Q: The target is a TIGR03067 domain-containing protein from Paludibacter.

Target sequence: MKTLASVAFMLLFALQAYAGKVDGTWKATFGAPDGGQGMEMTFKFATDGDKVTGSIATPQGDMPISNGKITETGFTFEIDFNGTTMKNTGTFKDDDTITLKAEGMPAPDGQDNPGLVLKRQK

Starting minibinder: SEKKLKKKYLRIFKKLAKLFAKRFPGNEFDFSGLDIDDDDDVSDEEIKNLSGDDLRNSIKYYEQAVGVNSEEFRKKISLLMWYAANYFQRN

Predicted structure:
């Protein structure tokens, strides 16, 4: 019984550690790396067990995410619109930096898509 | 002039919308009834170098030109913005 409880605690602790990394508000700015005004997107993520919920805010409105989940390498979620599903994969560069890549979006010139860099907001 | 500025941004939006619809068929934007000349081309290079202001203005001028503000339309614009963010390379 103690051995089973110890294994369950270790699994719960590992899950909480991964879930805690994704929680919060994150921001990406594109189109103005050196000092012009850019376009901002705000990402809000929350976890409930291994599920990830949240939204993406743009100046035009919010888009809810769907089917979000914690993975061994970070997390994934989907954006569903008008019969189209776009899967997204987030990986942590560090505790305050996420790289977010949409599936099926290679770089325009045939190189790997470097992804969108999200910085944690305080 | 305001007319020249409007045509500039409508051309930019049309090019971006064509790239978007090529990637996501069935998500076309309507350009019928808009006064955009046939020889108004925006190159792929110009799209790759768009500022955030140019993107914002292109969307603004298109929205004003078509006068649509449905929830479905706003979601399609938001998806186009997501596409633009993923289309541009980041360092």
């Amino acid at each position: 019984m103690k051995t089973l409880a110890s294994v369950a605690f270790m699994l719960l602790f590992a899950l909480q550690a991964y879930a805690g990394k994704v929680d919060g508000t994150w921001k990406a700015t594109f189109g103005a790396p050196d000092g012009g005004q850019g376009m901002e997107m705000t990402f809000k993520f929350a976890t409930d067990g291994d599920k990830v919920t949240g939204s993406i805010a743009t100046p035009q409105g919010d888009m809810p995410i769907s089917n979000g989940k914690i993975t061994e390498t970070g997390f994934t979620f989907e954006i569903d619109f008008n019969g189209t599903t776009m899967k997204n994969t987030g990986t942590f560069k560090d505790d305050d930096t996420i790289t977010l890549k949409a599936e099926g979006m290679p770089a325009p010139d045939g190189q790997d898509n470097p992804g969108l860099v999200l910085k944690r907001q305080k | 002039s305001e007319k020249k500025l409007k045509k500039k941004y409508l051309r930019i939006f049309k090019k971006l919308a064509k790239l978007f619809a090529k990637r996501f068929p069935g998500n076309e934007f309507d350009f019928s009834g808009l006064d955009i000349d046939d020889d108004d081309d925006v190159s792929d290079e110009e799209i790759k170098n768009l500022s955030g202001d140019d993107l914002r203005n292109s969307i603004k001028y298109y929205e004003q030109a078509v006068g649509v503000n449905s929830e479905e339309f706003r979601k399609k614009i938001s998806l186009l913005m997501w596409y633009a963010a993923n289309y541009f390379q980041r360092n």

All structures and binding outcomes here are computed predictions, not laboratory measurements.

The first candidate makes the binder swaps N86Q and Y87K. What happens?

A: Predicted binding is improved, and this becomes the current lead. Both swaps sit in helix 4. N86 rests against target M105; the longer Q86 keeps that contact and hydrogen-bonds to the target's A102 backbone, while its own backbone bonds to target N113. Y87 leans on target P108, whereas K87 only grazes that loop. Since the swaps come together, neither can take sole credit.

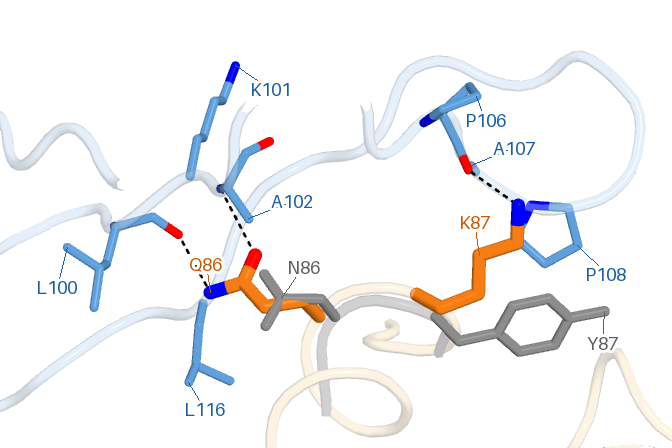
N86Q and Y87K, with old side chains gray, new ones orange, and target residues including A102, P106 and P108 blue. Only one of the repeated predictions is pictured each time, with dashes for its possible hydrogen bonds; a bond that most other predictions lack is treated as absent in the text.

Q: What about S51A with F88D?

A: Predicted binding is reduced, so both are dropped. Loop position 51 hardly meets the target either way. In helix 4, F88 lies against target F30, while D88 instead hydrogen-bonds to the target's G31 backbone. Trading an aromatic contact for a charge may be the cost.

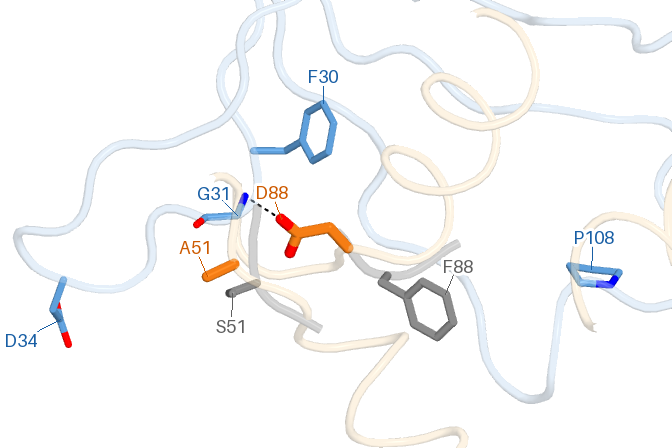
F88D and S51A near target F30, G31, D34 and P108.

Q: How does a candidate with N27I and S78H fare?

A: It has reduced predicted binding, and the current lead stays. In a binder loop, I27 still touches target F81 but gives up hydrogen bonds to N82 and T84. In helix 4, H78 replaces serine's bond to target T58 with bonds to the I56 and G61 backbones. Either the lost bonds or histidine's bulk could be responsible.

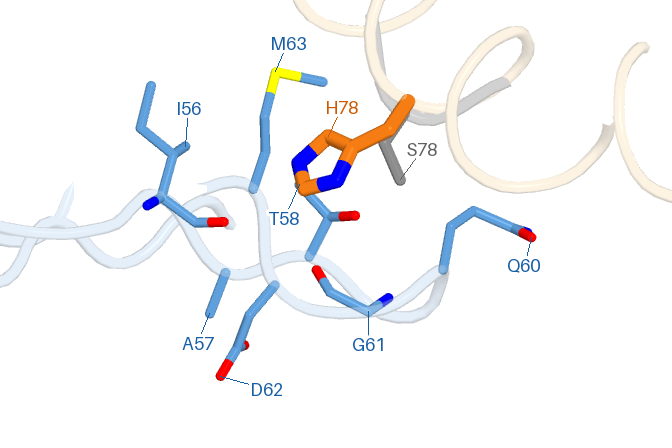
S78H among target I56, T58, G61 and M63.

Q: And M81F?

A: This swap reduces predicted binding and is set aside. M81, in helix 4, lies along target M39, P59 and Q60. Phenylalanine leaves Q60 and reaches target F30, M41 and T58, but binder L50 loses touch with F30. The rigid ring may fit less comfortably than flexible methionine.

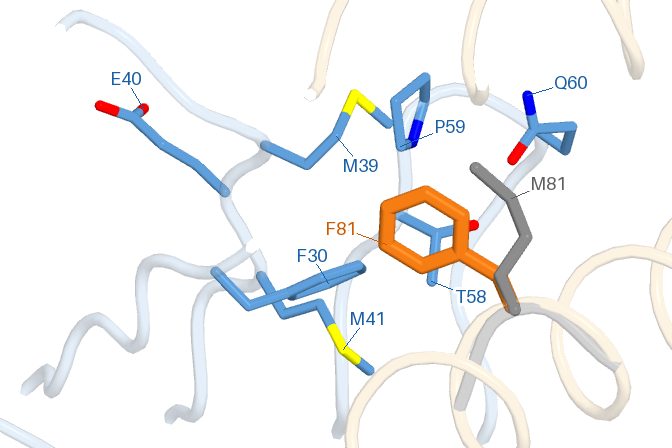
M81F with target F30, M39, M41, T58, P59 and Q60.

Q: What do G52A and K76R do together?

A: Predicted binding is reduced, so neither is kept. G52, in helix 3, only skims the target, while alanine presses against target G31 and G38. Position 76, in helix 4, meets target F81 either way. The added methyl group may crowd the target backbone, though its effect is not isolated.

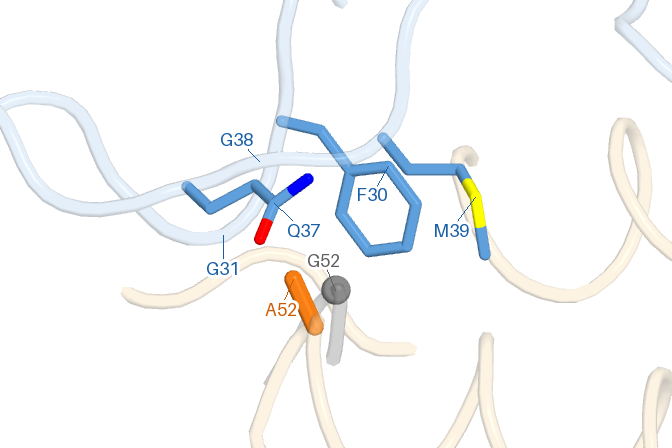
G52A beside target F30, G31, G38 and M39.

Q: Does F73A make a difference?

A: Predicted binding is essentially unchanged, and the current lead keeps F73. Neither residue at this helix 4 position holds a lasting contact with the target, which probably explains why the ring is dispensable.

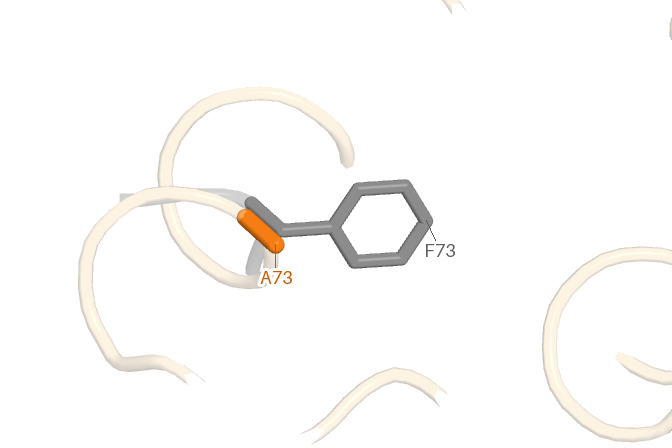
F73A, with no target residue near enough to draw.

Q: What comes of F88L?

A: Predicted binding is reduced, and F88 stays. Leucine still touches target F30, but binder L50 loses F30 and binder A85 loses target M41. Together with the aspartate candidate, this suggests that position 88 benefits from a broad aromatic ring, beyond simply being hydrophobic.

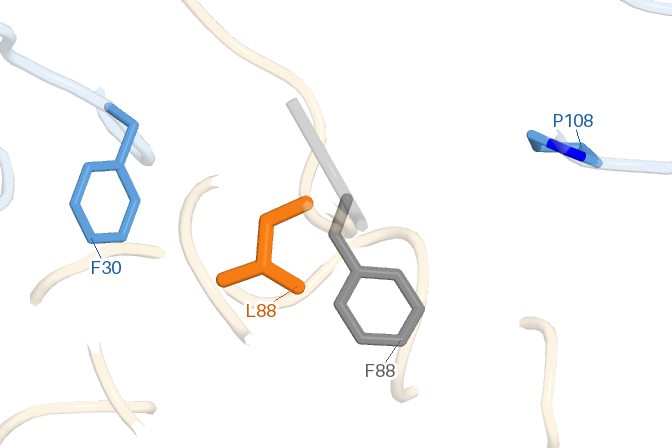
F88L near target F30 and P108.

Q: How about F24L?

A: It also reduces predicted binding and is discarded. From a binder loop, F24 reaches target T84 and M86, whereas L24 makes no stable contact. Neighbouring binder P25 picks up target F81 and T84, apparently without compensating. Leucine may be too short to span the gap.

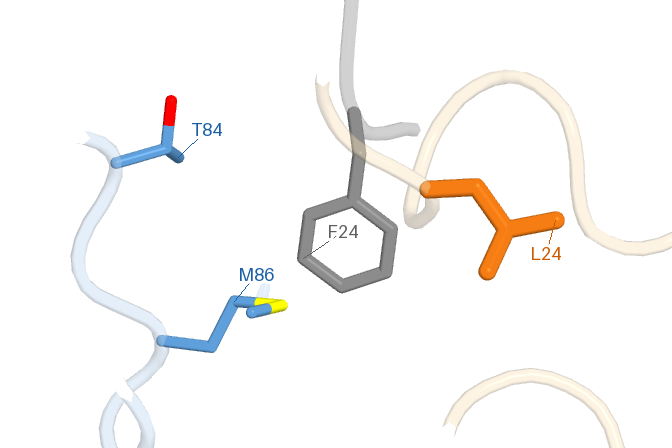
F24L with target T84 and M86.

Q: And F24Y, at the same position?

A: Predicted binding is improved, so Y24 joins Q86 and K87 in the current lead. Tyrosine retains target T84 and M86 and extends to M105, while binder R23 gains contact with target G104. Compared with leucine and phenylalanine, an aromatic side chain with extra reach seems to suit this methionine-rich patch.

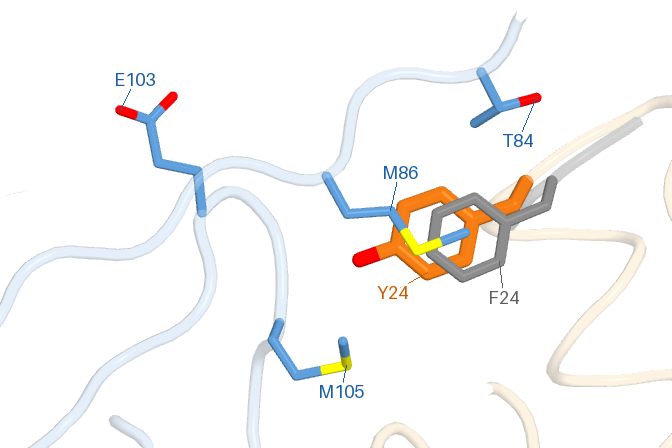
F24Y with target T84, M86, E103 and M105.

Q: What happens when F73A is paired with K87Y?

A: Predicted binding is greatly reduced, and both are rejected. Position 73 remains out of contact. In the current lead, K87 now lies along target M105 and P108 and hydrogen-bonds to the P106 backbone; tyrosine merely brushes M105. Because F73A alone is neutral in the earlier lead, losing lysine's hold on this loop is the likelier cause.

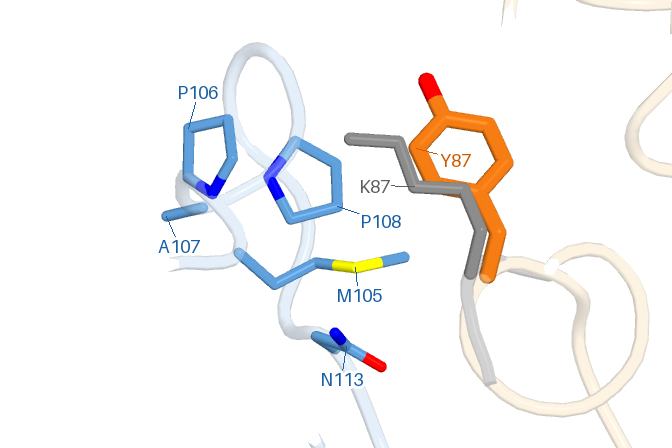
K87Y beside target M105, P106, P108 and N113.

Q: Another candidate combines R56E and Q89H. How does it do?

A: Predicted binding is sharply reduced, so the current lead stands. In helix 3, R56 hydrogen-bonds to the target's G38 backbone; glutamate loses that bond and only grazes target P59. Loop position 89 touches target L116 before and after. That points toward the charge reversal at 56, without clearing Q89H.

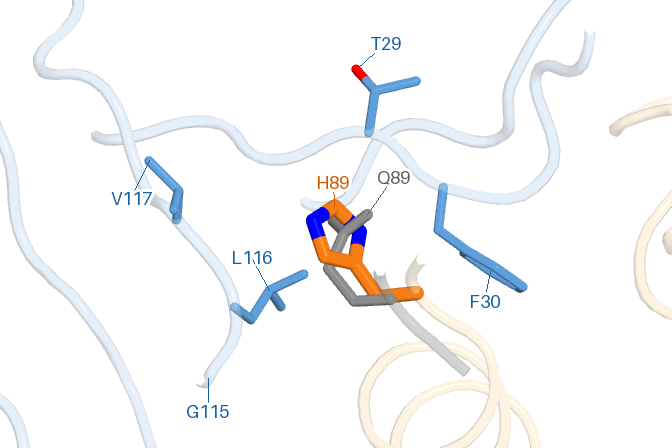
Q89H near target F30, G115, L116 and V117.

Q: What does W82L do?

A: It improves predicted binding and is carried into the current lead. In helix 4, W82 contacts target I79, M86, N88 and A102. Leucine keeps M86 and settles against target M41, F43 and M63, a hydrophobic group. Binder Q86 also gains a hydrogen bond to target N88. The smaller side chain plausibly fits better and leaves room for that bond.

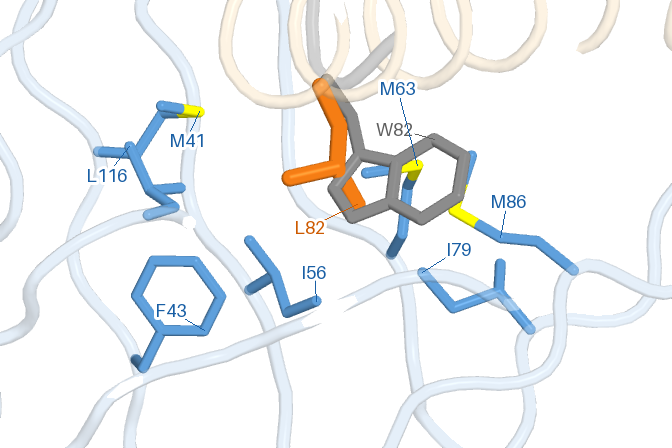
W82L among target M41, F43, M63, I79 and M86.

Q: What is the effect of A85R?

A: Predicted binding is reduced by a wide margin, and alanine stays. A85, in helix 4, nestles against target F30, M41 and L116. Arginine keeps these and adds hydrogen bonds to the target's A28 and T29 backbones, but binder L50, R56 and I59 each lose an interaction. A long, charged side chain in this hydrophobic spot probably disturbs the surrounding fit.

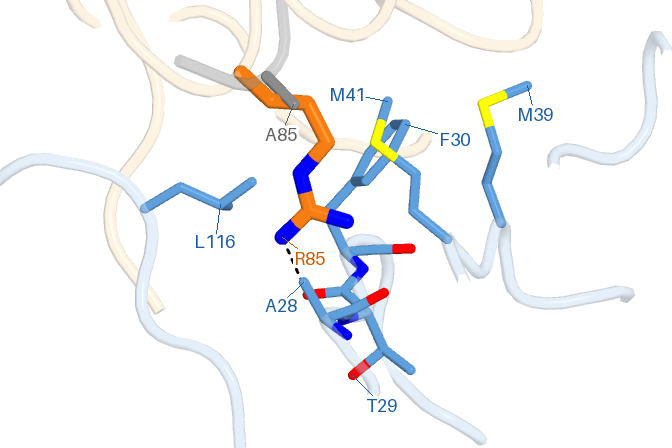
A85R with target A28, T29, F30, M41 and L116.

Q: And N27L?

A: Predicted binding is about unchanged, so N27 remains. Leucine keeps target F81 and replaces the hydrogen bond to T84 with a nonpolar contact, apparently an even trade. This hints that S78H is the costlier half of its pairing with N27I, although isoleucine and leucine differ in shape.

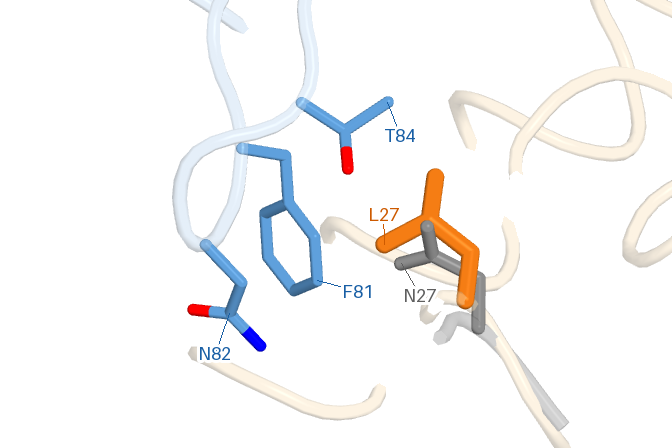
N27L beside target F81, N82 and T84.

Q: How does D53E compare?

A: It leaves predicted binding effectively unchanged and is not adopted. D53, in helix 3, only skims target Q37 and G38, and glutamate finds no steady partner. The charge is preserved and there seems little to lose.

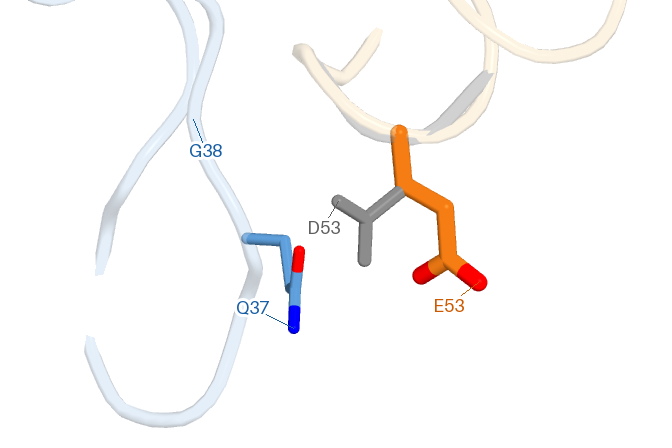
D53E near target Q37 and G38.

Q: What about R56Y with Y83I?

A: This candidate's predicted binding is greatly reduced, and it is dropped. Y56 lies against target P33, G38 and M39 but lacks arginine's hydrogen bonds to Q37 and the G38 backbone. In helix 4, I83 keeps target M105 and adds M86, while binder Y24 loses M105. Both candidates that replace R56 fare poorly, suggesting its bonds matter, but each carries a second swap.

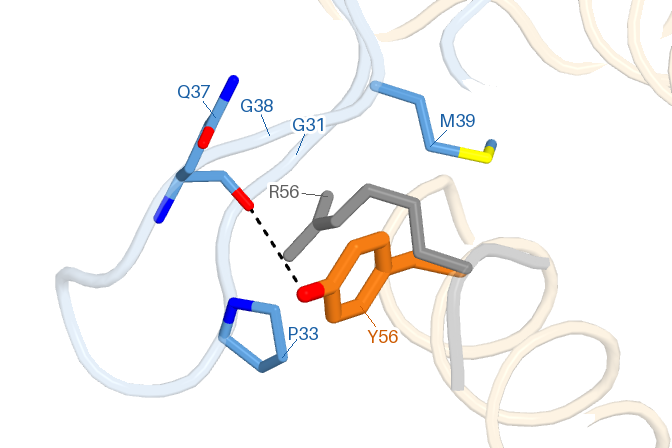
R56Y, with the old binder laid onto the new pose, near target P33, Q37, G38 and M39.

Q: How does Q86M turn out?

A: Predicted binding is roughly unchanged, and Q86 is retained. Methionine gives up hydrogen bonds to target N88 and the A102 backbone, but fits against target L100, K101, A102 and L116, and the binder's backbone bond to N113 survives. Nonpolar contact seems to offset the lost bonds.

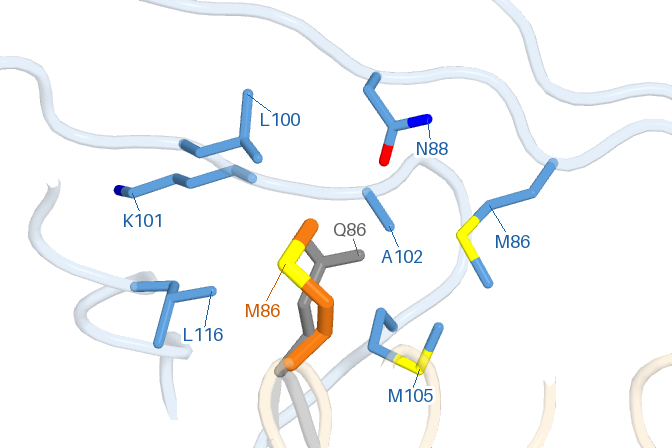
Q86M among target N88, L100, K101, A102 and L116.

Q: Which design is best overall?

A: The one carrying F24Y, W82L, N86Q and Y87K. Its predicted binding is greatly improved over the start, and its interface is modelled with confidence.

Final sequence: SEKKLKKKYLRIFKKLAKLFAKRYPGNEFDFSGLDIDDDDDVSDEEIKNLSGDDLRNSIKYYEQAVGVNSEEFRKKISLLMLYAAQKFQRN

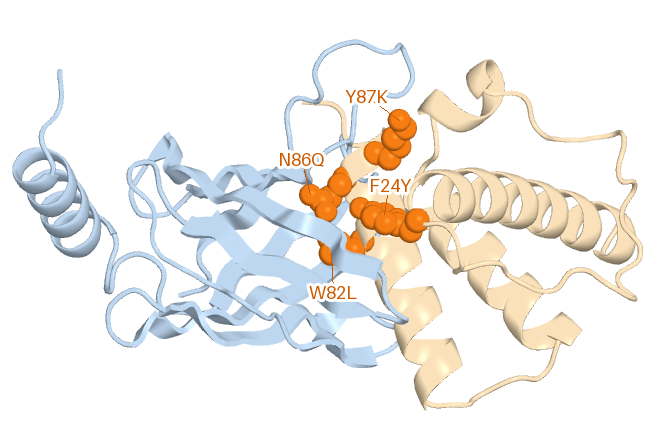
The whole final complex, with the target pale blue, the binder pale orange, and side chains that differ from the start as orange spheres.

Q: So what does this target want from a binder?

A: The predictions favor a helix 4 whose side chains are sized to the hydrophobic face of the target's strands, around F30, M39, M41, F43, M63 and M86. On the binder, that means flexible methionine at 81, leucine over tryptophan at 82, small alanine at 85 and aromatic phenylalanine at 88.

Around this core, they favor binder Y24 reaching target M105 and, on evidence from paired swaps, binder K87 bonding to the target's P106 backbone, R56 to the G38 backbone and S78 to T58. Binder position 86 accepts glutamine or methionine, while 27, 53 and 73 tolerate the single swaps tried.

They disfavor extra bulk at binder position 81, a large charged residue at 85, and loss of the rings at 24 or 88. New contacts at a swapped position are not enough on their own: most candidates with reduced predicted binding also lose binder L50's contact with target F30, suggesting that a swap needs to preserve the fit around it.